Designing an antibody against an XRE-family regulator

The target is a Bacillaceae transcriptional regulator with an XRE-family helix-turn-helix domain, and the sequence shown may be only part of the protein. The site is a mostly helical surface formed by stretches near both ends of that sequence.

Target sequence: MKPNPQLLFELGNQFKRHRIHQGATQKKIADKANIEVSYLSDIERGLKNPTYDVLVRISRALGTTFFTISKAVEDEVFHNDKRK

Starting antibody Fv: VH: QVQLTESGPGLVAPSQSLSITCTVSGFSLTSSYIHWVRQPPGKGLEWLVVIWYEGNTYYNSALKSRLSISKDNSKSQVFLKMNSLQTDDTAMYYCARLLTERYWGQGTTLTVSS VL: DIELTQSPATLSVTPGDSVSLSCRASQSIDSSLHWYQQKSHESPRLLIKYASRSISGIPSRFSGSGSGTDFTLSINSVETEDFGMYFCQQDLGKTNTFGGGTKLEIK

Predicted starting complex, target first:
């Protein structure tokens, strides 16, 4: 089964927003999360489907939790009541 | 169902302070972003402030010295305070969840008049 | 703060015309640009997210394009219900910003 592209895009976007919000470089966050900078870059662009462990490490490096990030991602991807 | 409802004083004299409450339902403040946005009569939207689910706050730089935002997660309420009101602060004030899902309150009108 | 400049300020059209609205950012915001419609006395309504992504329940005549600093909202065959204000919004930076708006009005 292929990864859901909307899910990966929104995940990457939430990580990027948190990083930019802190004024942090990709290098700084990747180092804290113990992953390659190029891997974080690909994740932020929605090009990778990281393991749960990597997701938790990135979230913690950003000063938050993957529990919180995943809620925001799911609210964006799967909440489709647009009529209000 | 997601809802946001603003409540505020309606009419305030110049130099006084504004306190507006946003009450939310259908989602948790522990995983959501809440924004305040205002719109003067006949004019565009002006973003004021956001409070992130972690409690971090970021303010419109032009208004930063007069604004504060806080929340009570257990009451599902977000509070906006603005000091030193002037007549040009007259506007409709909205609270909104403006991540990629967009839920706006109906707004509450603030009139600042002598 | 990142500034957004919308143009034109007013666009007068006849129903059935196709139009394009411009939003330009003062620095790159990648694709973190969202378009809203606001009719008189209503809260804003999201039309397009992330520059070009569709929203369920929004007519397909609305589409968005662009990345970086230059963004366009296109309305193919304007209908009478489309008249009103249109705003762009960015949320990449620490602060958010809205553009000044484009008023779409009947010629």
């Amino acid at each position: 089964m292929k990864p859901n592209p909307q899910l990966l895009f929104e995940l990457g976007n939430q990580f990027k927003r948190h990083r930019i919000h802190q004024g942090a470089t990709q290098k700084k966050i990747a180092d804290k999360a113990n992953i390659e900078v190029s891997y974080l870059s690909d994740i932020e662009r929605g090009l990778k489907n990281p393991t749960y462990d990597v997701l938790v490490r990135i979230s913690r490096a950003l000063g938050t939790t993957f529990f919180t990030i995943s809620k925001a991602v799911e609210d964006e991807v799967f909440h489709n009541d647009k009529r209000k | 169902q997601v809802q946001l409802t603003e409540s505020g004083p309606g009419l305030v004299a110049p130099s006084q302070s504004l306190s507006i409450t946003c009450t939310v339902s259908g989602f948790s403040l522990t995983s959501s972003y809440i924004h305040w946005v205002r719109q003067p009569p006949g004019k565009g939207l002006e973003w004021l402030v956001v409070i992130w689910y972690e409690g971090n706050t970021y303010y419109n730089s032009a208004l930063k010295s007069r604004l504060s935002i806080s929340k009570d997660n257990s009451k599902s309420q977000v509070f906006l305070k603005m000091n030193s009101l002037q007549t040009d602060d007259t506007a409709m004030y909205y609270c909104a969840r403006l991540l990629t899902e967009r839920y706006w309150g109906q707004g509450t009108t603030l009139t600042v008049s002598s | 703060d990142i500034e957004l400049t919308q143009s034109p300020a007013t666009l007068s059209v006849t129903p059935g015309d196709s139009v394009s609205l411009s939003c330009r950012a003062s620095q790159s915001i990648d694709s973190s640009l969202h378009w809203y419609q606001q009719k008189s006395h209503e809260s804003p309504r999201l039309l397009i997210k992330y520059a070009s992504r569709s929203i369920s329940g929004i007519p397909s005549r609305f589409s968005g394009s662009g990345s970086g600093t230059d963004f366009t909202l296109s309305i193919n065959s304007v209908e009478t219900e489309d008249f009103g204000m249109y705003f762009c919004q960015q949320d990449l930076g620490k602060t958010n910003t809205f553009g000044g708006g484009t008023k779409l009005e009947i010629k």

All structures and binding effects described here come from computation, and none has been measured in a laboratory. Binder residues are labelled heavy or light and numbered sequentially along each chain, without an antibody numbering scheme. Each trial is made from and compared with the working design, the best one so far.

1. What does heavy Y58M + light R53S do? Heavy Tyr58 rests against target His21 and hydrogen-bonds to it, while light Arg53 lies against target Phe9. Prediction: The variant ranks lower and is set aside. It has no reliable placement on the target, possibly because methionine cannot replace the tyrosine hydroxyl or serine is too short to reach Phe9.

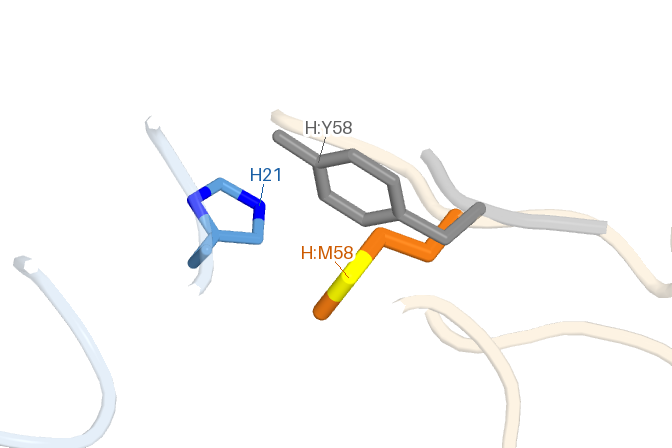
Heavy Y58M beside target His21, overlaid on the earlier pose, with the old side chain gray, the new one orange and the target blue. The close-ups each come from a single predicted structure, whose polar contacts are dashed; the text follows the consensus of the predictions, so the two can differ.

2. How does heavy Y33R + W52M + Y103N fare? Heavy Tyr33 hydrogen-bonds to target Gln14, heavy Trp52 lies against target His18 and His21, and heavy Tyr103 grazes target His79. Prediction: Binding is less likely, by the model, so the working design stays. No clear pose emerges. Removing three aromatic rings may cost too much contact surface.

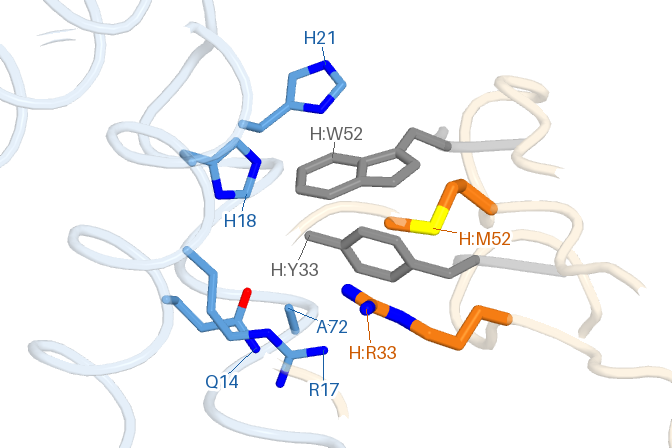
Heavy Y33R + W52M with target Gln14, Arg17, His18, His21 and Ala72.

3. What follows from light I55R + D91N? Light Ile55 has no steady target contact, while light Asp91 forms a salt bridge with target Arg17. Prediction: This pair is predicted to bind worse and is dropped. Its placement is uncertain, but neutral asparagine cannot keep the salt bridge, a plausible cause.

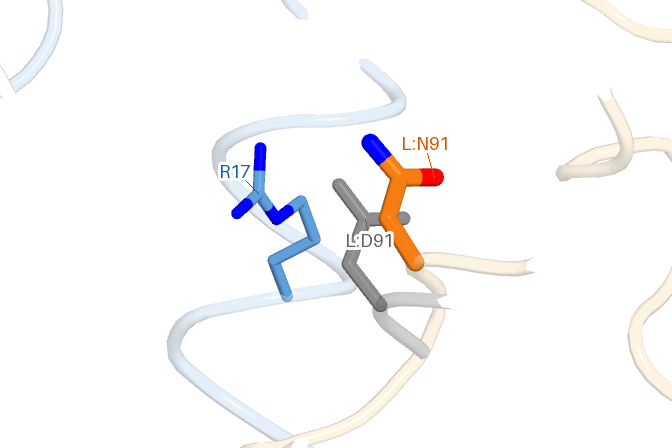
Light D91N with target Arg17.

4. What about heavy Y53D + light R53K + light S56R? Heavy Tyr53 sits against target Thr68, light Arg53 meets target Phe9, and light Ser56 has no lasting contact. Prediction: It ranks lower and is not kept. The model cannot place it firmly. Trading a ring for a small charged group beside Thr68 may contribute.

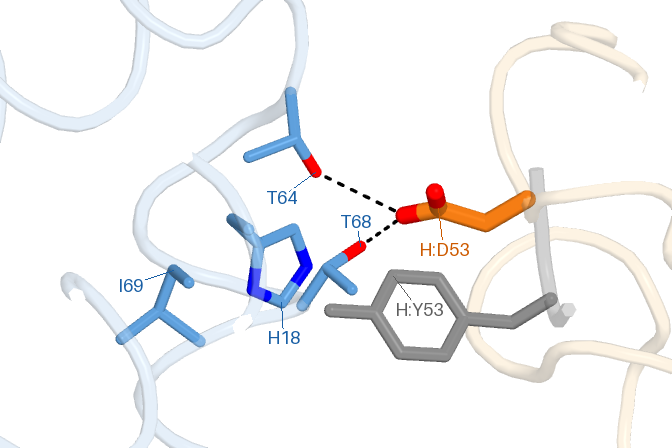
Heavy Y53D with target His18, Thr64, Thr68 and Ile69.

5. What happens with heavy L99P + heavy R102L + light Y50K? Heavy Leu99 brushes target Gln14 and Arg17, and heavy Arg102 sits near that arginine's like charge. Light Tyr50 covers target Phe9 and Asn13 and hydrogen-bonds to Asn13 and Arg17. Prediction: The variant is less likely to bind, by the model, and is discarded. Its pose is unresolved. Losing the tyrosine, or constraining the loop with proline, may outweigh any relief of repulsion.

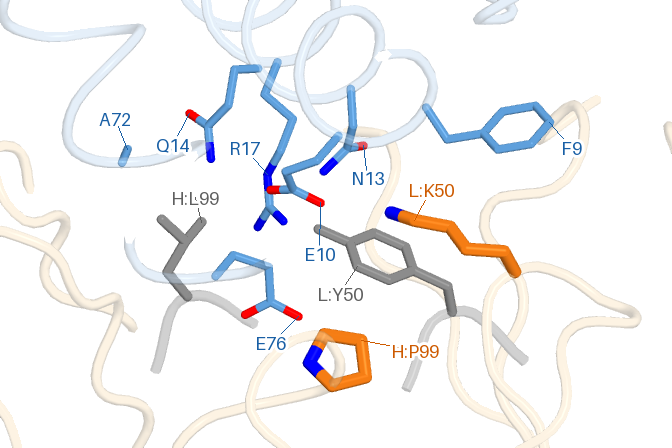
Light Y50K + heavy L99P with target residues including Phe9, Asn13, Gln14 and Arg17.

6. How does heavy Y103H + light D30I + light Y50F compare? Heavy Tyr103 skims target His79, light Asp30 forms a salt bridge with target Lys16, and light Tyr50 engages target Phe9, Asn13 and Arg17. Prediction: It ranks below the working design, which stays. There is no dependable pose. Phenylalanine lacks tyrosine's hydrogen-bonding hydroxyl, which may matter, though the other changes could too.

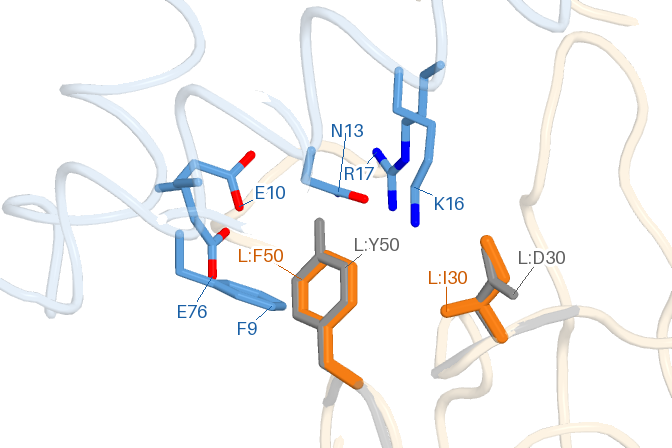
Light Y50F + D30I overlaid on the earlier pose, near target Phe9, Asn13, Lys16 and Arg17.

7. What comes of heavy Y33E + Y103D? These tyrosines respectively hydrogen-bond to target Gln14 and graze target His79. Prediction: The pair is predicted to bind worse and is left behind. Its contacts are uncertain. Variants with either charge at heavy position 33 lose, suggesting a preference for the neutral ring, although neither isolates it.

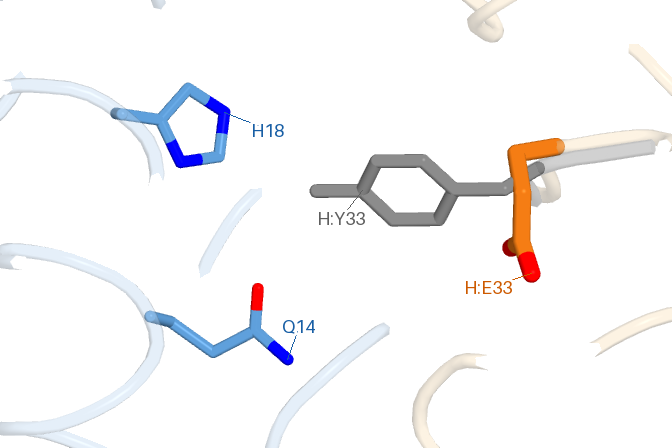
Heavy Y33E overlaid on the earlier pose, with target Gln14 and His18.

8. What does heavy L98R + heavy L99I + light S32F do? Heavy Leu98 and light Ser32 make no steady contact, and heavy Leu99 just reaches target Gln14 and Arg17. Prediction: The variant ranks higher and becomes the working design. Light Phe32 now lies across target Asn13, Lys16 and Arg17. Heavy Arg98 comes near the like charge of Arg17, heavy Ile99 has no steady partner, and heavy Glu101 loses its contacts with target Glu76 and His79. The new ring may supply the gain, since the long carbon stems of lysine and arginine suit aromatic packing, but it is not tested alone.

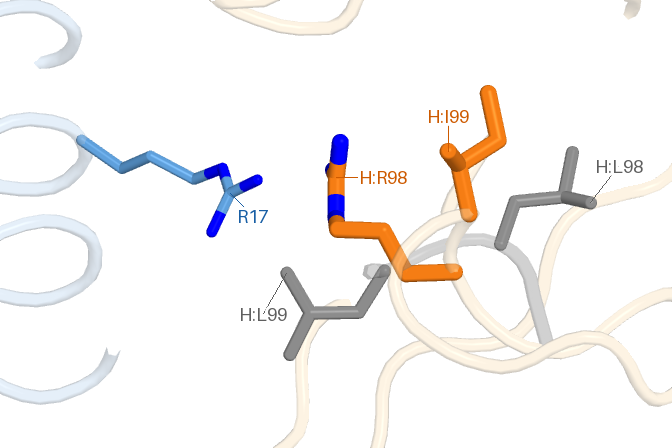
Heavy L99I + L98R near target Arg17, with the old binder overlaid on the new pose.

9. How does heavy W52E + light D30F fare? Heavy Trp52 rests against target Arg17, His18 and His21, and light Asp30 pairs with the charge of target Lys16. Prediction: Binding is far less likely, by the model, and the pair is dropped. No trustworthy pose is found. Losing both sets of contacts, or placing a second acid beside heavy Glu54, may be responsible.

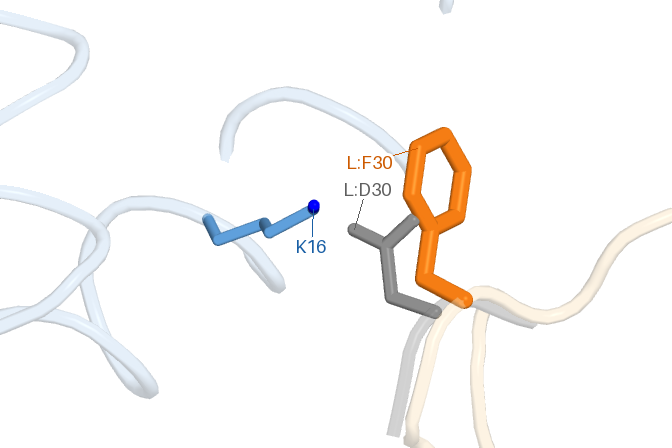
Light D30F overlaid on the earlier pose, beside target Lys16.

10. What about heavy W52E + E54S + E101N? Heavy Trp52 has the same partners as before. Heavy Glu54 hydrogen-bonds to target His18 and Thr64 and touches Thr68, while heavy Glu101 has no steady contact. Prediction: It ranks about the same, and the working design stays. None of the new residues holds a contact, and the binder shifts. Heavy Ser31 leaves target Lys71 and Asp75, but heavy Tyr53 meets Lys71, heavy Arg97 forms a salt bridge with Asp75, and light Asp30 reaches target Ile20. These gains may offset the losses.

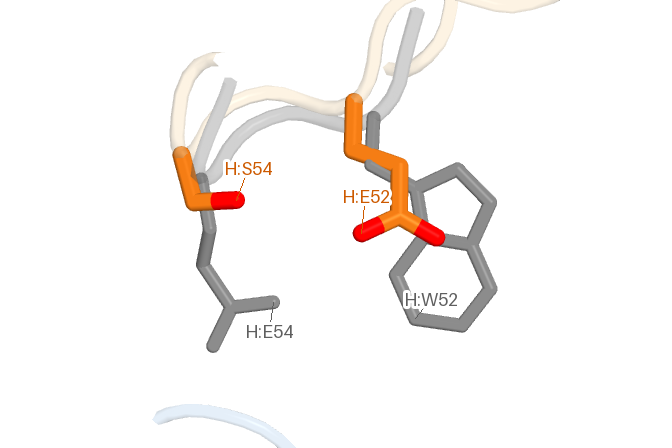
Heavy E54S + W52E, with the old binder overlaid on the new pose and no target residue close enough to draw.

11. What happens with light D30F + L92V + K94L? Light Asp30 forms its salt bridge with target Lys16. Light Leu92 touches target Ile20 and hydrogen-bonds through its backbone to target His21, which light Lys94 also contacts. Prediction: This set is predicted to bind better and is carried forward. Light Phe30 rests on Lys16, light Val92 keeps Ile20, and light Leu94 fits against target Arg17, His18 and His21. The pose shifts: heavy Trp52 gains target Thr68 and Ala72, heavy Tyr53 hydrogen-bonds to the Thr68 backbone, and heavy Ser31 leaves target Lys71 and Asp75. Neutral leucine may suit the surroundings of Arg17 better than positive lysine, though the credit belongs to the set.

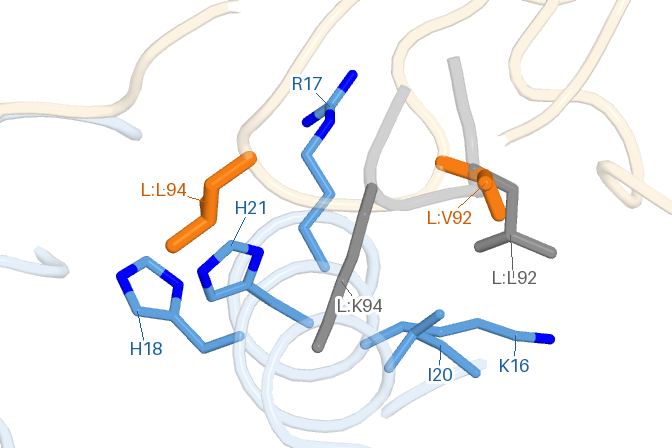
Light L92V + K94L with target Lys16, Arg17, His18, Ile20 and His21.

12. What follows from heavy G26W + light K49Y + light G93D? Heavy Gly26 grazes target Asp81 and Lys82, light Lys49 in the framework forms a salt bridge with target Glu76, and light Gly93 brushes target Arg17 and His21. Prediction: The variant ranks far lower and is discarded. It cannot be placed reliably. Replacing glycines may crowd or strain the loops, and tyrosine may fit poorly at light position 49.

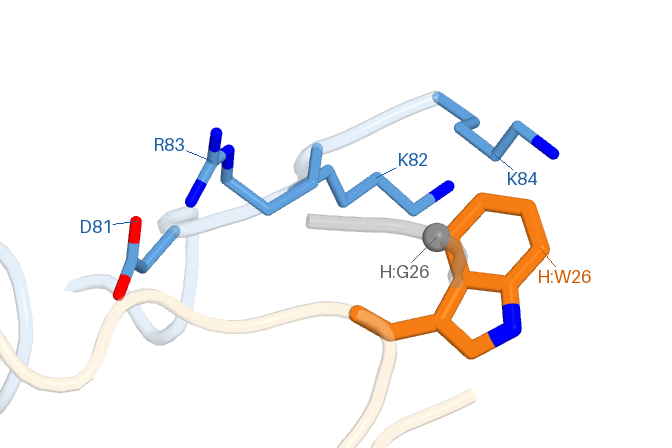
Heavy G26W with target Asp81, Lys82, Arg83 and Lys84.

13. How does heavy Y53F + T100S compare? Heavy Tyr53 lies against target Thr68 and Lys71 and hydrogen-bonds to the backbone of Thr68 and Ala72. Heavy Thr100 hydrogen-bonds to target Glu76. Prediction: It is more likely to bind, by the model, and becomes the working design. Heavy Phe53 keeps the ring contacts, heavy Ser100 only skims Glu76, and light Lys49 loses its salt bridge to Glu76. Those polar bonds appear dispensable here, but the contacts do not explain the gain.

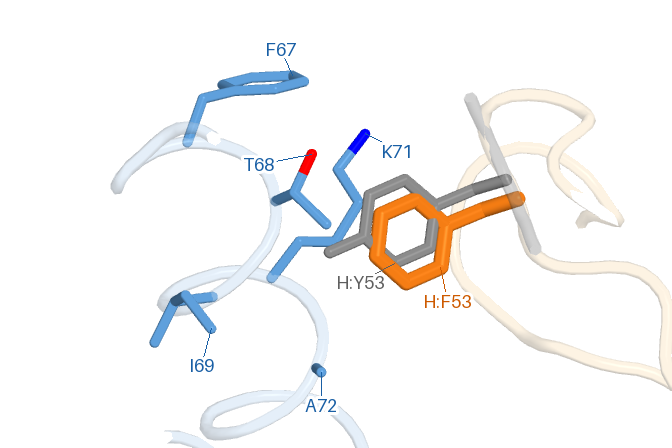
Heavy Y53F with target Phe67, Thr68, Ile69, Lys71 and Ala72.

14. What comes of heavy W52E + E54G + R102Q? Heavy Trp52 now spans target His18, Thr68 and Ala72, heavy Glu54 grazes Thr68, and heavy Arg102 has no steady partner. Prediction: The set is predicted to bind far worse and is not kept. Heavy Glu52 scarcely reaches Thr68, and the other new residues hold no contact. Heavy Ser31 replaces heavy Thr30 in bonding to target Lys71, light Phe30 gains target Ile20, and light Lys49 regains target Glu76. These gains apparently cannot replace the tryptophan's broad contact in this pose.

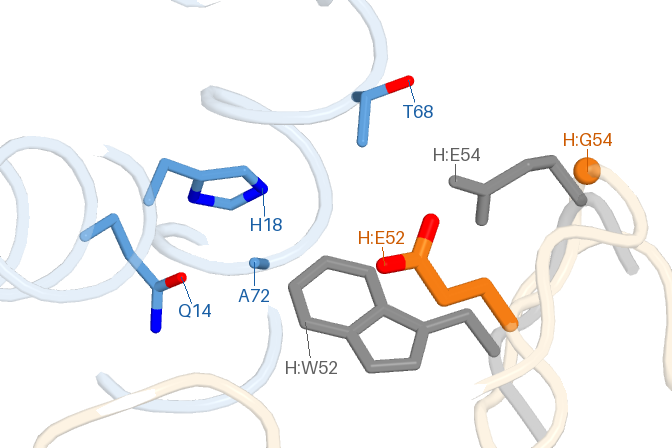
Heavy W52E + E54G with target Gln14, His18, Thr68 and Ala72.

15. What does heavy W52E + E54G + N56K do? Heavy Trp52 and Glu54 start as in trial 14, and heavy Asn56 has no lasting contact. Prediction: It ranks lower, so the working design stands. Heavy Glu52 brushes target Thr68, heavy Gly54 has no steady partner, and heavy Lys56 grazes target Gly63. Heavy Phe53, heavy Tyr103 and light Phe30 gain target Phe67, Asp81 and Ile20 respectively, but polar bonds to target Lys71, Asp75 and Arg17 are lost. The missing tryptophan again seems a likely cost.

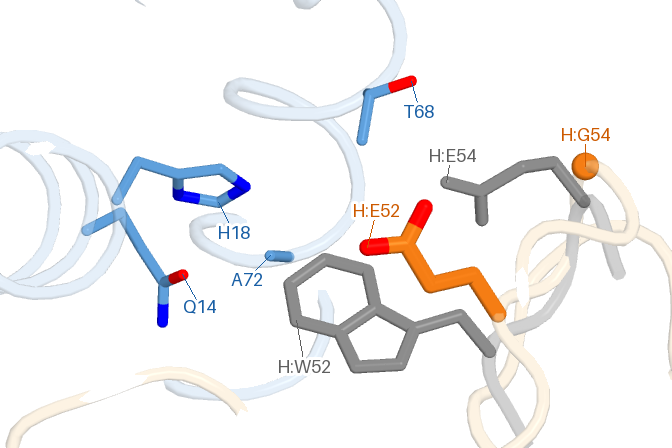
Heavy W52E + E54G in this variant, with target Gln14, His18, Thr68 and Ala72.

The best design overall comes from trial 13 and ranks far higher than the start, with a confidently predicted interface. It carries heavy Y53F + L98R + L99I + T100S and light D30F + S32F + L92V + K94L.

Final sequence: VH: QVQLTESGPGLVAPSQSLSITCTVSGFSLTSSYIHWVRQPPGKGLEWLVVIWFEGNTYYNSALKSRLSISKDNSKSQVFLKMNSLQTDDTAMYYCARRISERYWGQGTTLTVSS VL: DIELTQSPATLSVTPGDSVSLSCRASQSIFSFLHWYQQKSHESPRLLIKYASRSISGIPSRFSGSGSGTDFTLSINSVETEDFGMYFCQQDVGLTNTFGGGTKLEIK

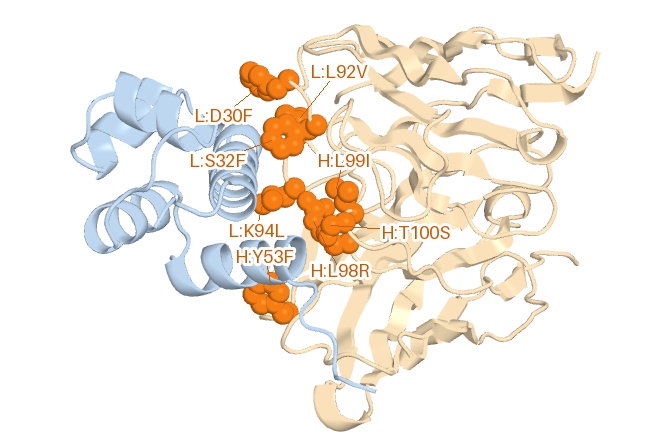
The final complex, with the target pale blue, the binder pale orange and side chains that differ from the start as orange spheres.

Along target Phe9 to His21, the predictions favor nonpolar cover with a few polar anchors. Rings at light positions 30 and 32 cover target Asn13, Lys16 and Arg17, while aliphatic light Val92 and Leu94 meet target Ile20, His18 and His21. Acidic light Asp91 pairs with target Arg17, and light Tyr50 offers both a ring and hydrogen bonds to target Glu10 and Arg17. Light Arg53 and heavy Tyr58 flank this stretch.

Along target Thr68 to Glu76, they favor aromatic heavy Trp52 and Phe53 against Thr68, Lys71 and Ala72, and positive heavy Arg97 and Arg98 opposite target Asp75 and Glu76. Heavy Ser32 and the backbone of heavy Thr30 add hydrogen bonds.

Because every change comes in a group, the cautions are tentative. The predictions disfavor neutralizing light Asp91, replacing light Tyr50, charging heavy position 33, or enlarging heavy Gly26 and light Gly93. Glutamate at heavy position 52 at best breaks even, so they favor keeping the tryptophan.